The target is a protein adenylyltransferase, or possibly one domain of it: MYVIETLRRHGKEIRERFSVRRMGVFGSYARGDQREGSDVDILVEFDKPTFDNFMDLSIYLKDLLGKEVDLVTPNSLSPYIRPMVEKEVVWCG

The starting binder is a nanobody: EVQLVESGGRLVRTGGSLRLSCAASGYTSGNKESGWFRQAPGKEREVVAAIRLRSGLAWYADSVKGRFTISRDNAKNTVYLQMNSLKPEDTAVYYCARPGGPIFSDDYEKSMGYWGQGTQVTVSS

A model of the two together, with the target as the first chain:
């Protein structure tokens, strides 16, 4: 099952349940060069960035995708790496 | 007991190539960044390149774009800096670093909690 398509299908639940403003995939799954066992790199912007929203979304995404998830916010990225992520991110909603 | 060990620094002539390695022990997170820094005599330490270890996504300072390539081998927990077309102004002690905690967007260097000992690169004319 395609990661991006799955996330888009669940977009309303993700936005409402975890207060997500938008979410996208970057890294190997965005480029299409992922290997078996690759983590899914996900960039998330929250309307209400709380510890619970972050941790609960992390757990939800791991269960939903059946894969390890690297969930990051823009502020957790260095000013050097953040623009590189933003150039390649595929927004899911 | 995170330890970072740089290797590969030496004397090379202008136009030459050199590859630096940074082997990490005790640091197993693939979710974080690693950076290469350098400090030339009489100058402040500066970031040269950064890489997000999980994705492989990289950034380069303008002074080295097109000449340097940062890469990683996660199985070996090692980060590399391939330096081509070296110039005398690339002469510096080169350090690898990894975050000790959160990365602060306005102070990348202070976010680095683990540093190697440094390896000297000297580019002669």
């Amino acid at each position: 099952m395609y990661v991006i398509e799955t996330l888009r299908r669940h977009g309303k639940e993700i936005r409402e349940r975890f207060s997500v403003r938008r979410m996208g995939v970057f890294g190997s799954y965005a480029r299409g060069d992922q290997r078996e066992g690759s983590d899914v790199d996900i960039l998330v912007e929250f309307d209400k960035p709380t510890f619970d929203n972050f941790m609960d979304l992390s757990i939800y995404l791991k269960d939903l995708l059946g894969k390890e998830v690297d969930l990051v916010t823009p502020n957790s990225l260095s000013p050097y790496i953040r623009p590189m992520v933003e150039k390649e991110v595929v927004w899911c909603g | 007991e995170v330890q970072l060990v740089e290797s590969g620094g030496r004397l090379v002539r202008t136009g030459g190539s050199l590859r630096l390695s940074c082997a990490a022990s005790g640091y197993t997170s693939g979710n974080k960044e690693s950076g290469w820094f350098r400090q030339a005599p009489g100058k402040e330490r500066e970031v040269v390149a950064a890489i997000r270890l999980r994705s492989g996504l990289a950034w380069y300072a303008d002074s080295v774009k097109g000449r340097f390539t940062i890469s990683r081998d996660n199985a070996k927990n090692t980060v590399y800096l391939q330096m081509n077309s070296l110039k005398p102004e690339d002469t510096a002690v080169y350090y690898c670093a990894r975050p000790g905690g959160p990365i602060f967007s306005d102070d990348y260097e202070k976010s680095m909690g683990y540093w190697g000992q440094g390896t000297q690169v000297t580019v002669s004319s």

The site centers on a target loop running through Ser78, Pro79 and Tyr80. Nearby lie the hydrophobic Phe26, Ile81, Met84 and Val85, and the acidic Asp39 and Asp70. The nanobody reaches this surface mainly with its three binding loops, CDR1 to CDR3. Numbering is sequential along each chain and follows no antibody scheme. All structures and binding effects here are computed, not measured.

Each variant is compared with the parent sequence, the best design so far.

The first variant puts asparagine in place of both Glu33 and Arg54, and tryptophan in place of Leu57. In CDR1, Glu33 hydrogen-bonds to the target's Ser78. In CDR2, Arg54 forms salt bridges with the two target aspartates, and Leu57 rests against the target's Val85 and Glu88. By the model, this variant is far less likely to bind. It has no reliable pose, so the contacts cannot assign blame.

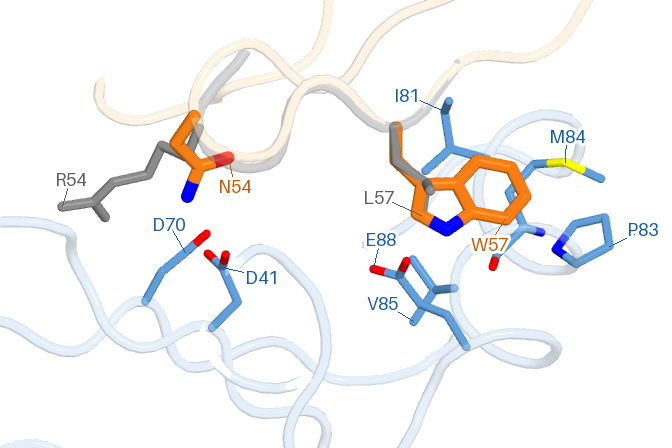
Tryptophan at 57 and asparagine at 54 are overlaid on the parent's pose near target Asp70 and Val85, with old side chains gray, new ones orange and target residues blue. In every panel, a dashed line is a polar contact in that particular model; the text goes by what most predictions agree on, which may be fewer bonds.

Next come glycine in place of Ala50, proline in place of Leu57 and methionine in place of Tyr108. Ala50 in CDR2 touches the target's Ile81, while Tyr108 in CDR3 lies against its Ser78 and Tyr80. Predicted binding becomes much less likely, and no convincing complex emerges. Glycine and proline may disturb CDR2's shape, and the lost aromatic ring could also matter.

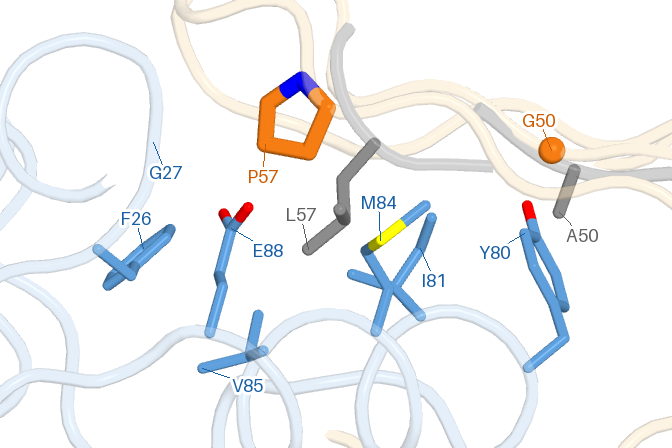
Proline at 57 and glycine at 50 appear with target Ile81, Val85 and Glu88.

Another variant has valine in place of Trp59 and methionine in place of Ser105. The old residues touch the target's Tyr80 and Pro79, respectively. The model finds binding far less likely and cannot place the nanobody with confidence. Valine may be too small to cover Tyr80, though neither substitution is tested alone.

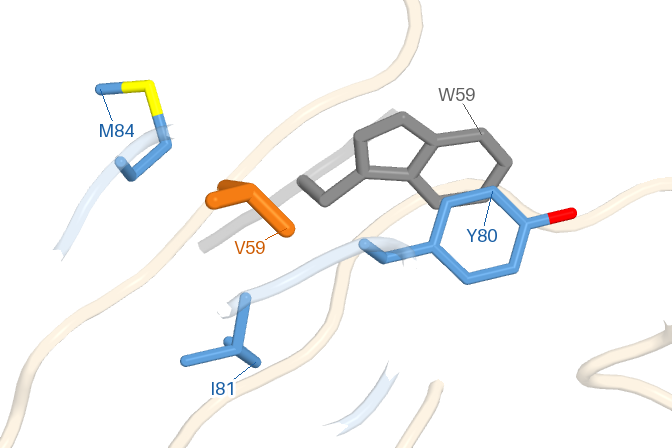
Valine at 59 is shown with target Tyr80, Ile81 and Met84.

Aspartate in place of Glu33, lysine in place of Arg54 and isoleucine in place of Leu57 revisit the contacts with the target's Ser78, aspartates and Val85. This variant is about as likely to bind, by the model, and the parent sequence stays. Asp33 keeps a hydrogen bond to Ser78, Lys54 keeps the bridge to Asp39, and Ile57 also reaches the target's Phe26 and Met84. Preserving each position's chemistry seems to be tolerated.

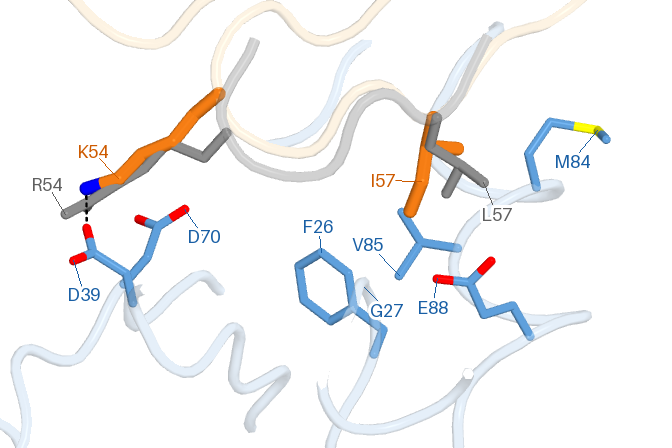
Isoleucine at 57 and lysine at 54 appear with target Phe26, Asp39, Asp70 and Met84.

Valine in place of Glu33, on its own, changes a residue that touches the target's Ile81 and hydrogen-bonds to both the backbone and side chain of Ser78. Binding is far less likely in the model, with no dependable pose. Valine's side chain cannot accept hydrogen bonds, which suggests that this polar contact anchors the nanobody.

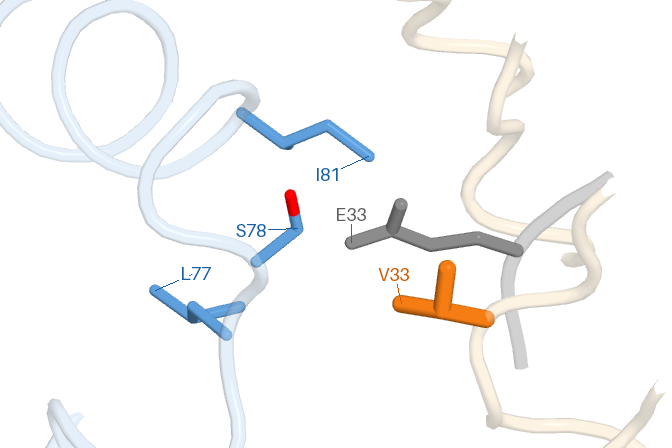
Valine at 33 is drawn with target Leu77, Ser78 and Ile81.

In CDR3, tyrosine goes in place of Phe104, and threonine in place of both Ser105 and Asp106. Ser105 rests on the target's Pro79, Phe104 grazes it, and Asp106 makes no lasting contact. The model rates this variant more likely to bind, and it becomes the parent sequence. The contacts do not explain why: Thr105 only brushes Pro79, and the other two have no steady partner.

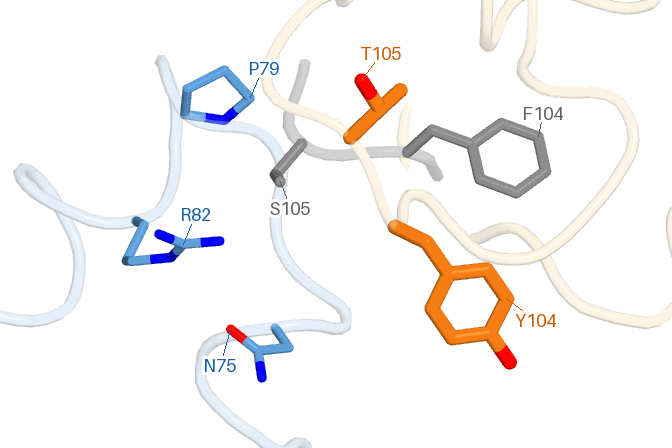
Threonine at 105 and tyrosine at 104 appear with target Asn75, Pro79 and Arg82.

Next door, tyrosine in place of Ile103 alters a contact with the target's Ser78. Predicted binding becomes more likely, and the substitution is carried forward. Tyr103 lies against the target's Asn75 and Ser76, while the binder's Tyr104 gains a backbone-to-backbone hydrogen bond with Asn75. The larger ring probably helps seat CDR3 along the target, outweighing contacts lost by Ala50 and Leu57.

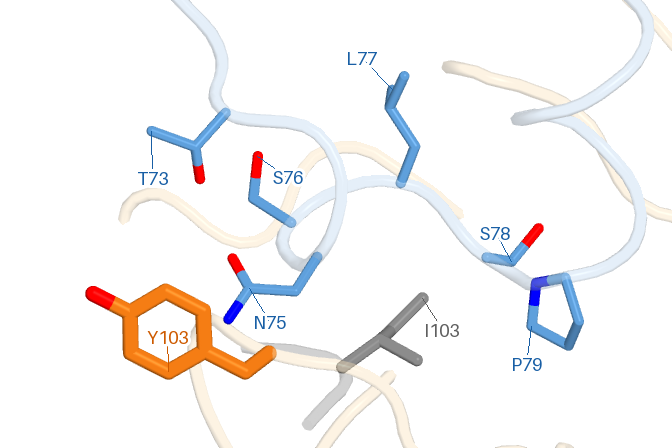
Tyrosine at 103 is shown with target Asn75, Ser76 and Ser78.

Asparagine in place of Arg52 changes a CDR2 residue that forms a salt bridge with the target's Asp70 and touches its Leu77. This variant is less likely to bind, by the model. Asn52 only skims the target's Leu77 and Ile81, so the likely cost is losing the bridge and the packing with nothing to replace them.

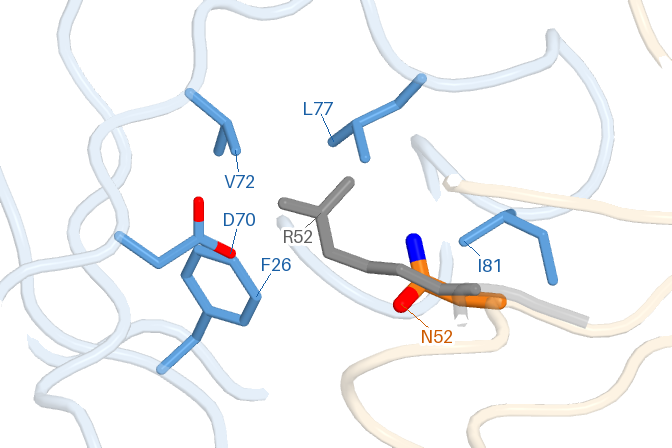
Asparagine at 52 appears with target Asp70, Leu77 and Ile81.

Tyrosine in place of both Glu33 and Arg54 puts rings where charged side chains meet the target's Ser78 and aspartates. The modelled chance of binding falls sharply, and no pose is trustworthy. Losing the acid at 33 may be enough, as with valine, but the two effects cannot be separated.

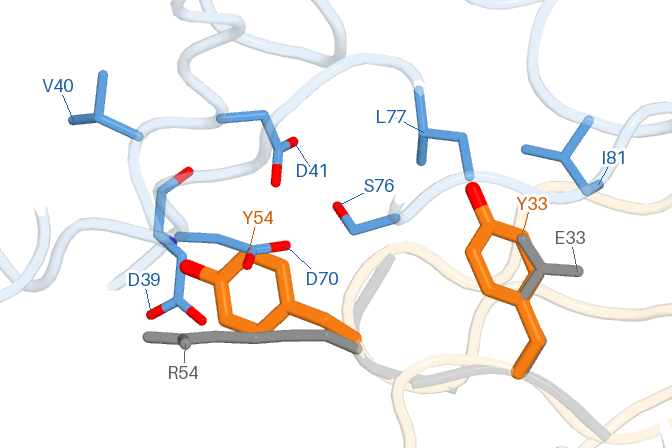
Tyrosines at 33 and 54 are overlaid on the parent's pose near target Asp39, Asp70 and Ile81.

The next variant pairs leucine in place of Arg52, the partner of target Asp70, with serine in place of Tyr103, which covers target Asn75 and Ser76. The model judges it less likely to bind. Leu52 finds the target's Phe26, Leu77 and Ile81, but both bridges to Asp70 disappear and Ser103 hardly reaches Asn75. The new hydrophobic contacts apparently fail to compensate.

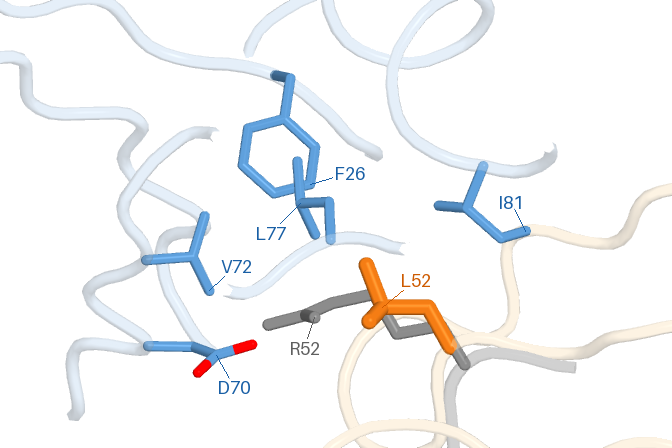
Leucine at 52 is drawn with target Phe26, Asp70, Leu77 and Ile81.

Phenylalanine in place of Ser29 comes with isoleucine in place of Tyr103 and tryptophan in place of Tyr108. Ser29 has no steady partner, while the tyrosines line the target between Asn75 and Tyr80. Binding is predicted to be less likely. Trp108 keeps the same neighbors and Phe29 finds none, but Ile103 returns to Ser78, and the binder's Tyr104 loses its backbone bond. That points to position 103 without proving it.

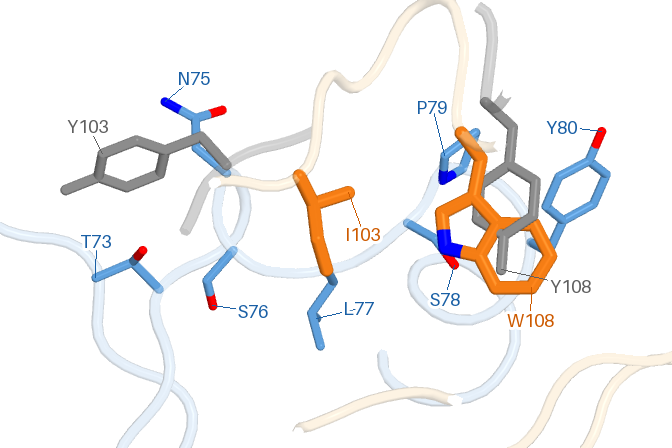
Tryptophan at 108 and isoleucine at 103 appear with target Asn75, Ser78 and Tyr80.

Lysine in place of Arg54, which bridges both target aspartates, is combined with phenylalanine in place of Tyr104, which runs along the target from Asn75 to Pro79. By the model, the result is more likely to bind, and it becomes the parent sequence. Phe104 keeps the same contacts and Lys54 bridges only Asp39, leaving the gain unexplained.

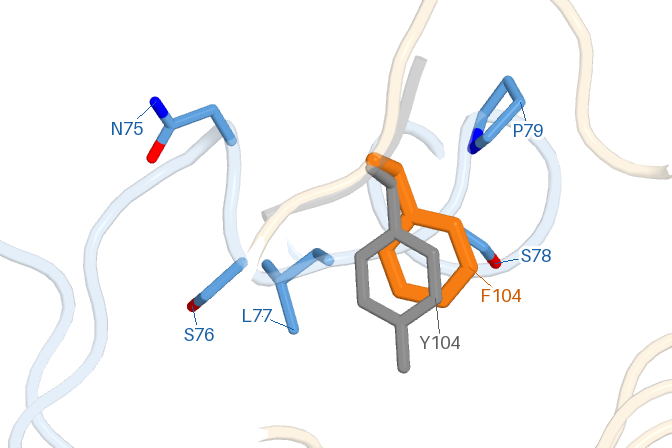
Phenylalanine at 104 is shown with target Asn75 through Pro79.

Then come histidine in place of Arg52, glycine in place of Lys54 and aspartate in place of Thr106. Arg52 and Lys54 pair with the target's Asp70 and Asp39, respectively, and Thr106 grazes its Pro79. Binding is more likely in the model, and all three are kept. His52 settles against the target's Phe26, while Gly54 and Asp106 make only faint contact. The binder's Lys32 now bridges Asp39 and touches Asp70, perhaps taking over from the charges removed from CDR2.

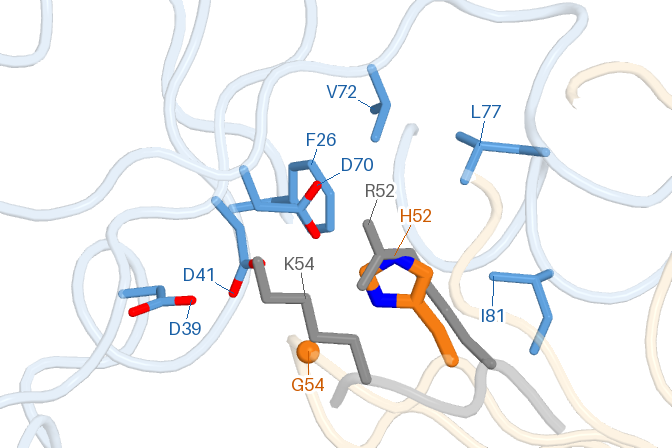
Histidine at 52 and glycine at 54 appear with target Phe26, Asp39 and Asp70.

Tyrosine in place of Ala50 and leucine in place of Asp106 change residues that lightly touch the target's Ile81 and Pro79. The model makes this variant far less likely to bind. Tyr50 presses against the target's Ser78, Tyr80 and Ile81, the nanobody shifts, and its Lys32 bridge and Phe104 backbone bond are lost. A ring at 50 may be too bulky for the parent's pose.

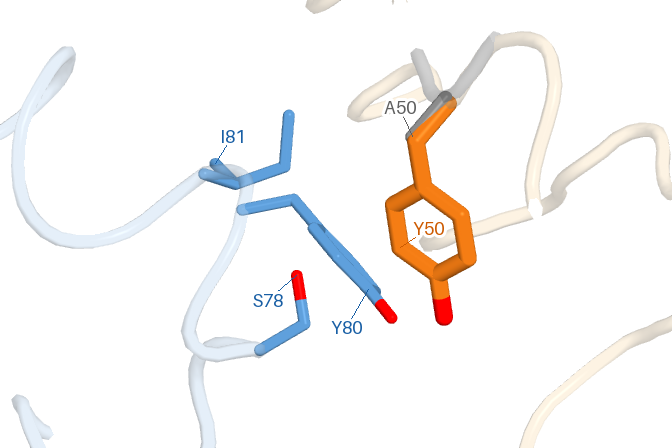
Tyrosine at 50 is drawn with target Ser78, Tyr80 and Ile81.

Histidine in place of Glu33 and isoleucine in place of His52 alter the contacts with the target's Ser78 and Phe26. Predicted binding is much less likely, with no reliable complex to inspect. This fits a need for an acid at 33, although Ile52 may contribute.

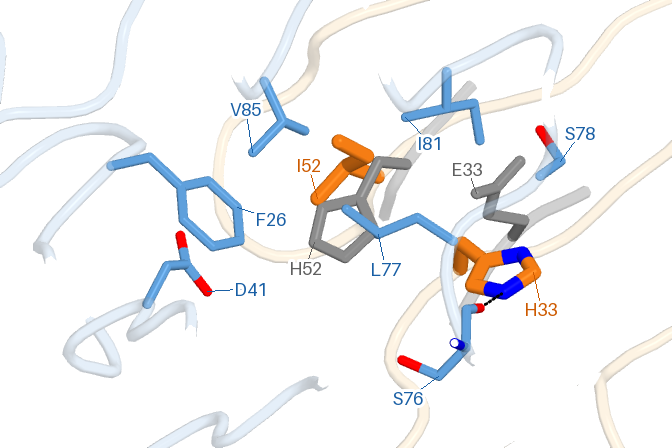
Histidine at 33 and isoleucine at 52 appear with target Phe26, Ser78 and Ile81.

Phenylalanine in place of Lys32 joins alanine in place of Pro102 and arginine in place of Tyr108. Lys32 bridges the target's Asp39, Pro102 brushes its Ser76, and Tyr108 covers its Ser78 and Tyr80. This variant is far less likely to bind, by the model. The pose moves, Phe32 and Ala102 hold no steady contact, and Arg108 only grazes the target's Asn75 and Ser76. Losing both the bridge and the aromatic packing is a plausible cause.

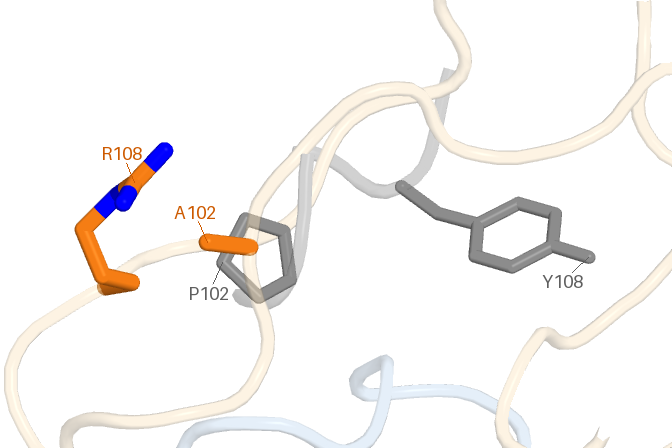
Arginine at 108 and alanine at 102 are shown with the parent overlaid on the new pose, and no target residue is near enough to draw.

The best design overall is this one: EVQLVESGGRLVRTGGSLRLSCAASGYTSGNKESGWFRQAPGKEREVVAAIHLGSGLAWYADSVKGRFTISRDNAKNTVYLQMNSLKPEDTAVYYCARPGGPYFTDDYEKSMGYWGQGTQVTVSS

It differs from the start by histidine in place of Arg52, glycine in place of Arg54, tyrosine in place of Ile103 and threonine in place of Ser105. The model finds it far more likely to bind than the start and is confident in its interface.

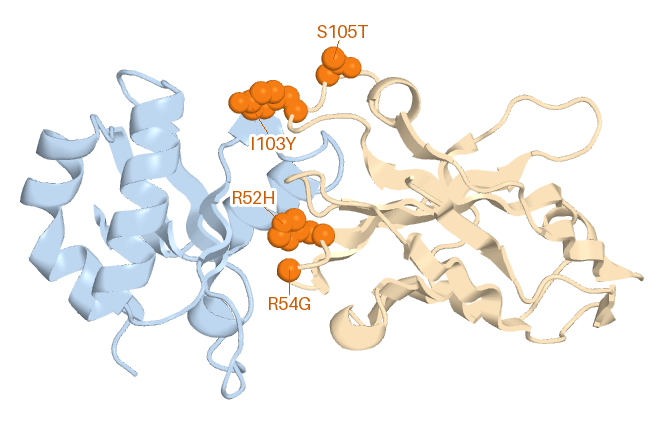
The whole complex shows the target in pale blue and the binder in pale orange, with side chains that differ from the start as orange spheres.

Against this target, the predictions favor an acidic side chain at binder position 33 to hydrogen-bond with Ser78. They favor aromatic residues around it: Tyr103 against the target's Asn75 and Ser76, Phe104 with its backbone bonded to Asn75, and Trp59 and Tyr108 on the target's Tyr80. An aliphatic residue at 57 suits the target's Met84 and Val85. One positive charge near the target aspartates appears sufficient, supplied here by Lys32 while His52 meets the target's Phe26.

The predictions argue against removing the acid at 33, shrinking 103, dropping the rings at 59 or 108, adding bulk at 50, or giving up a salt bridge without a replacement. The preferences at 33 and 103 are the best supported, because single substitutions back them, while most of the others rest on combined changes.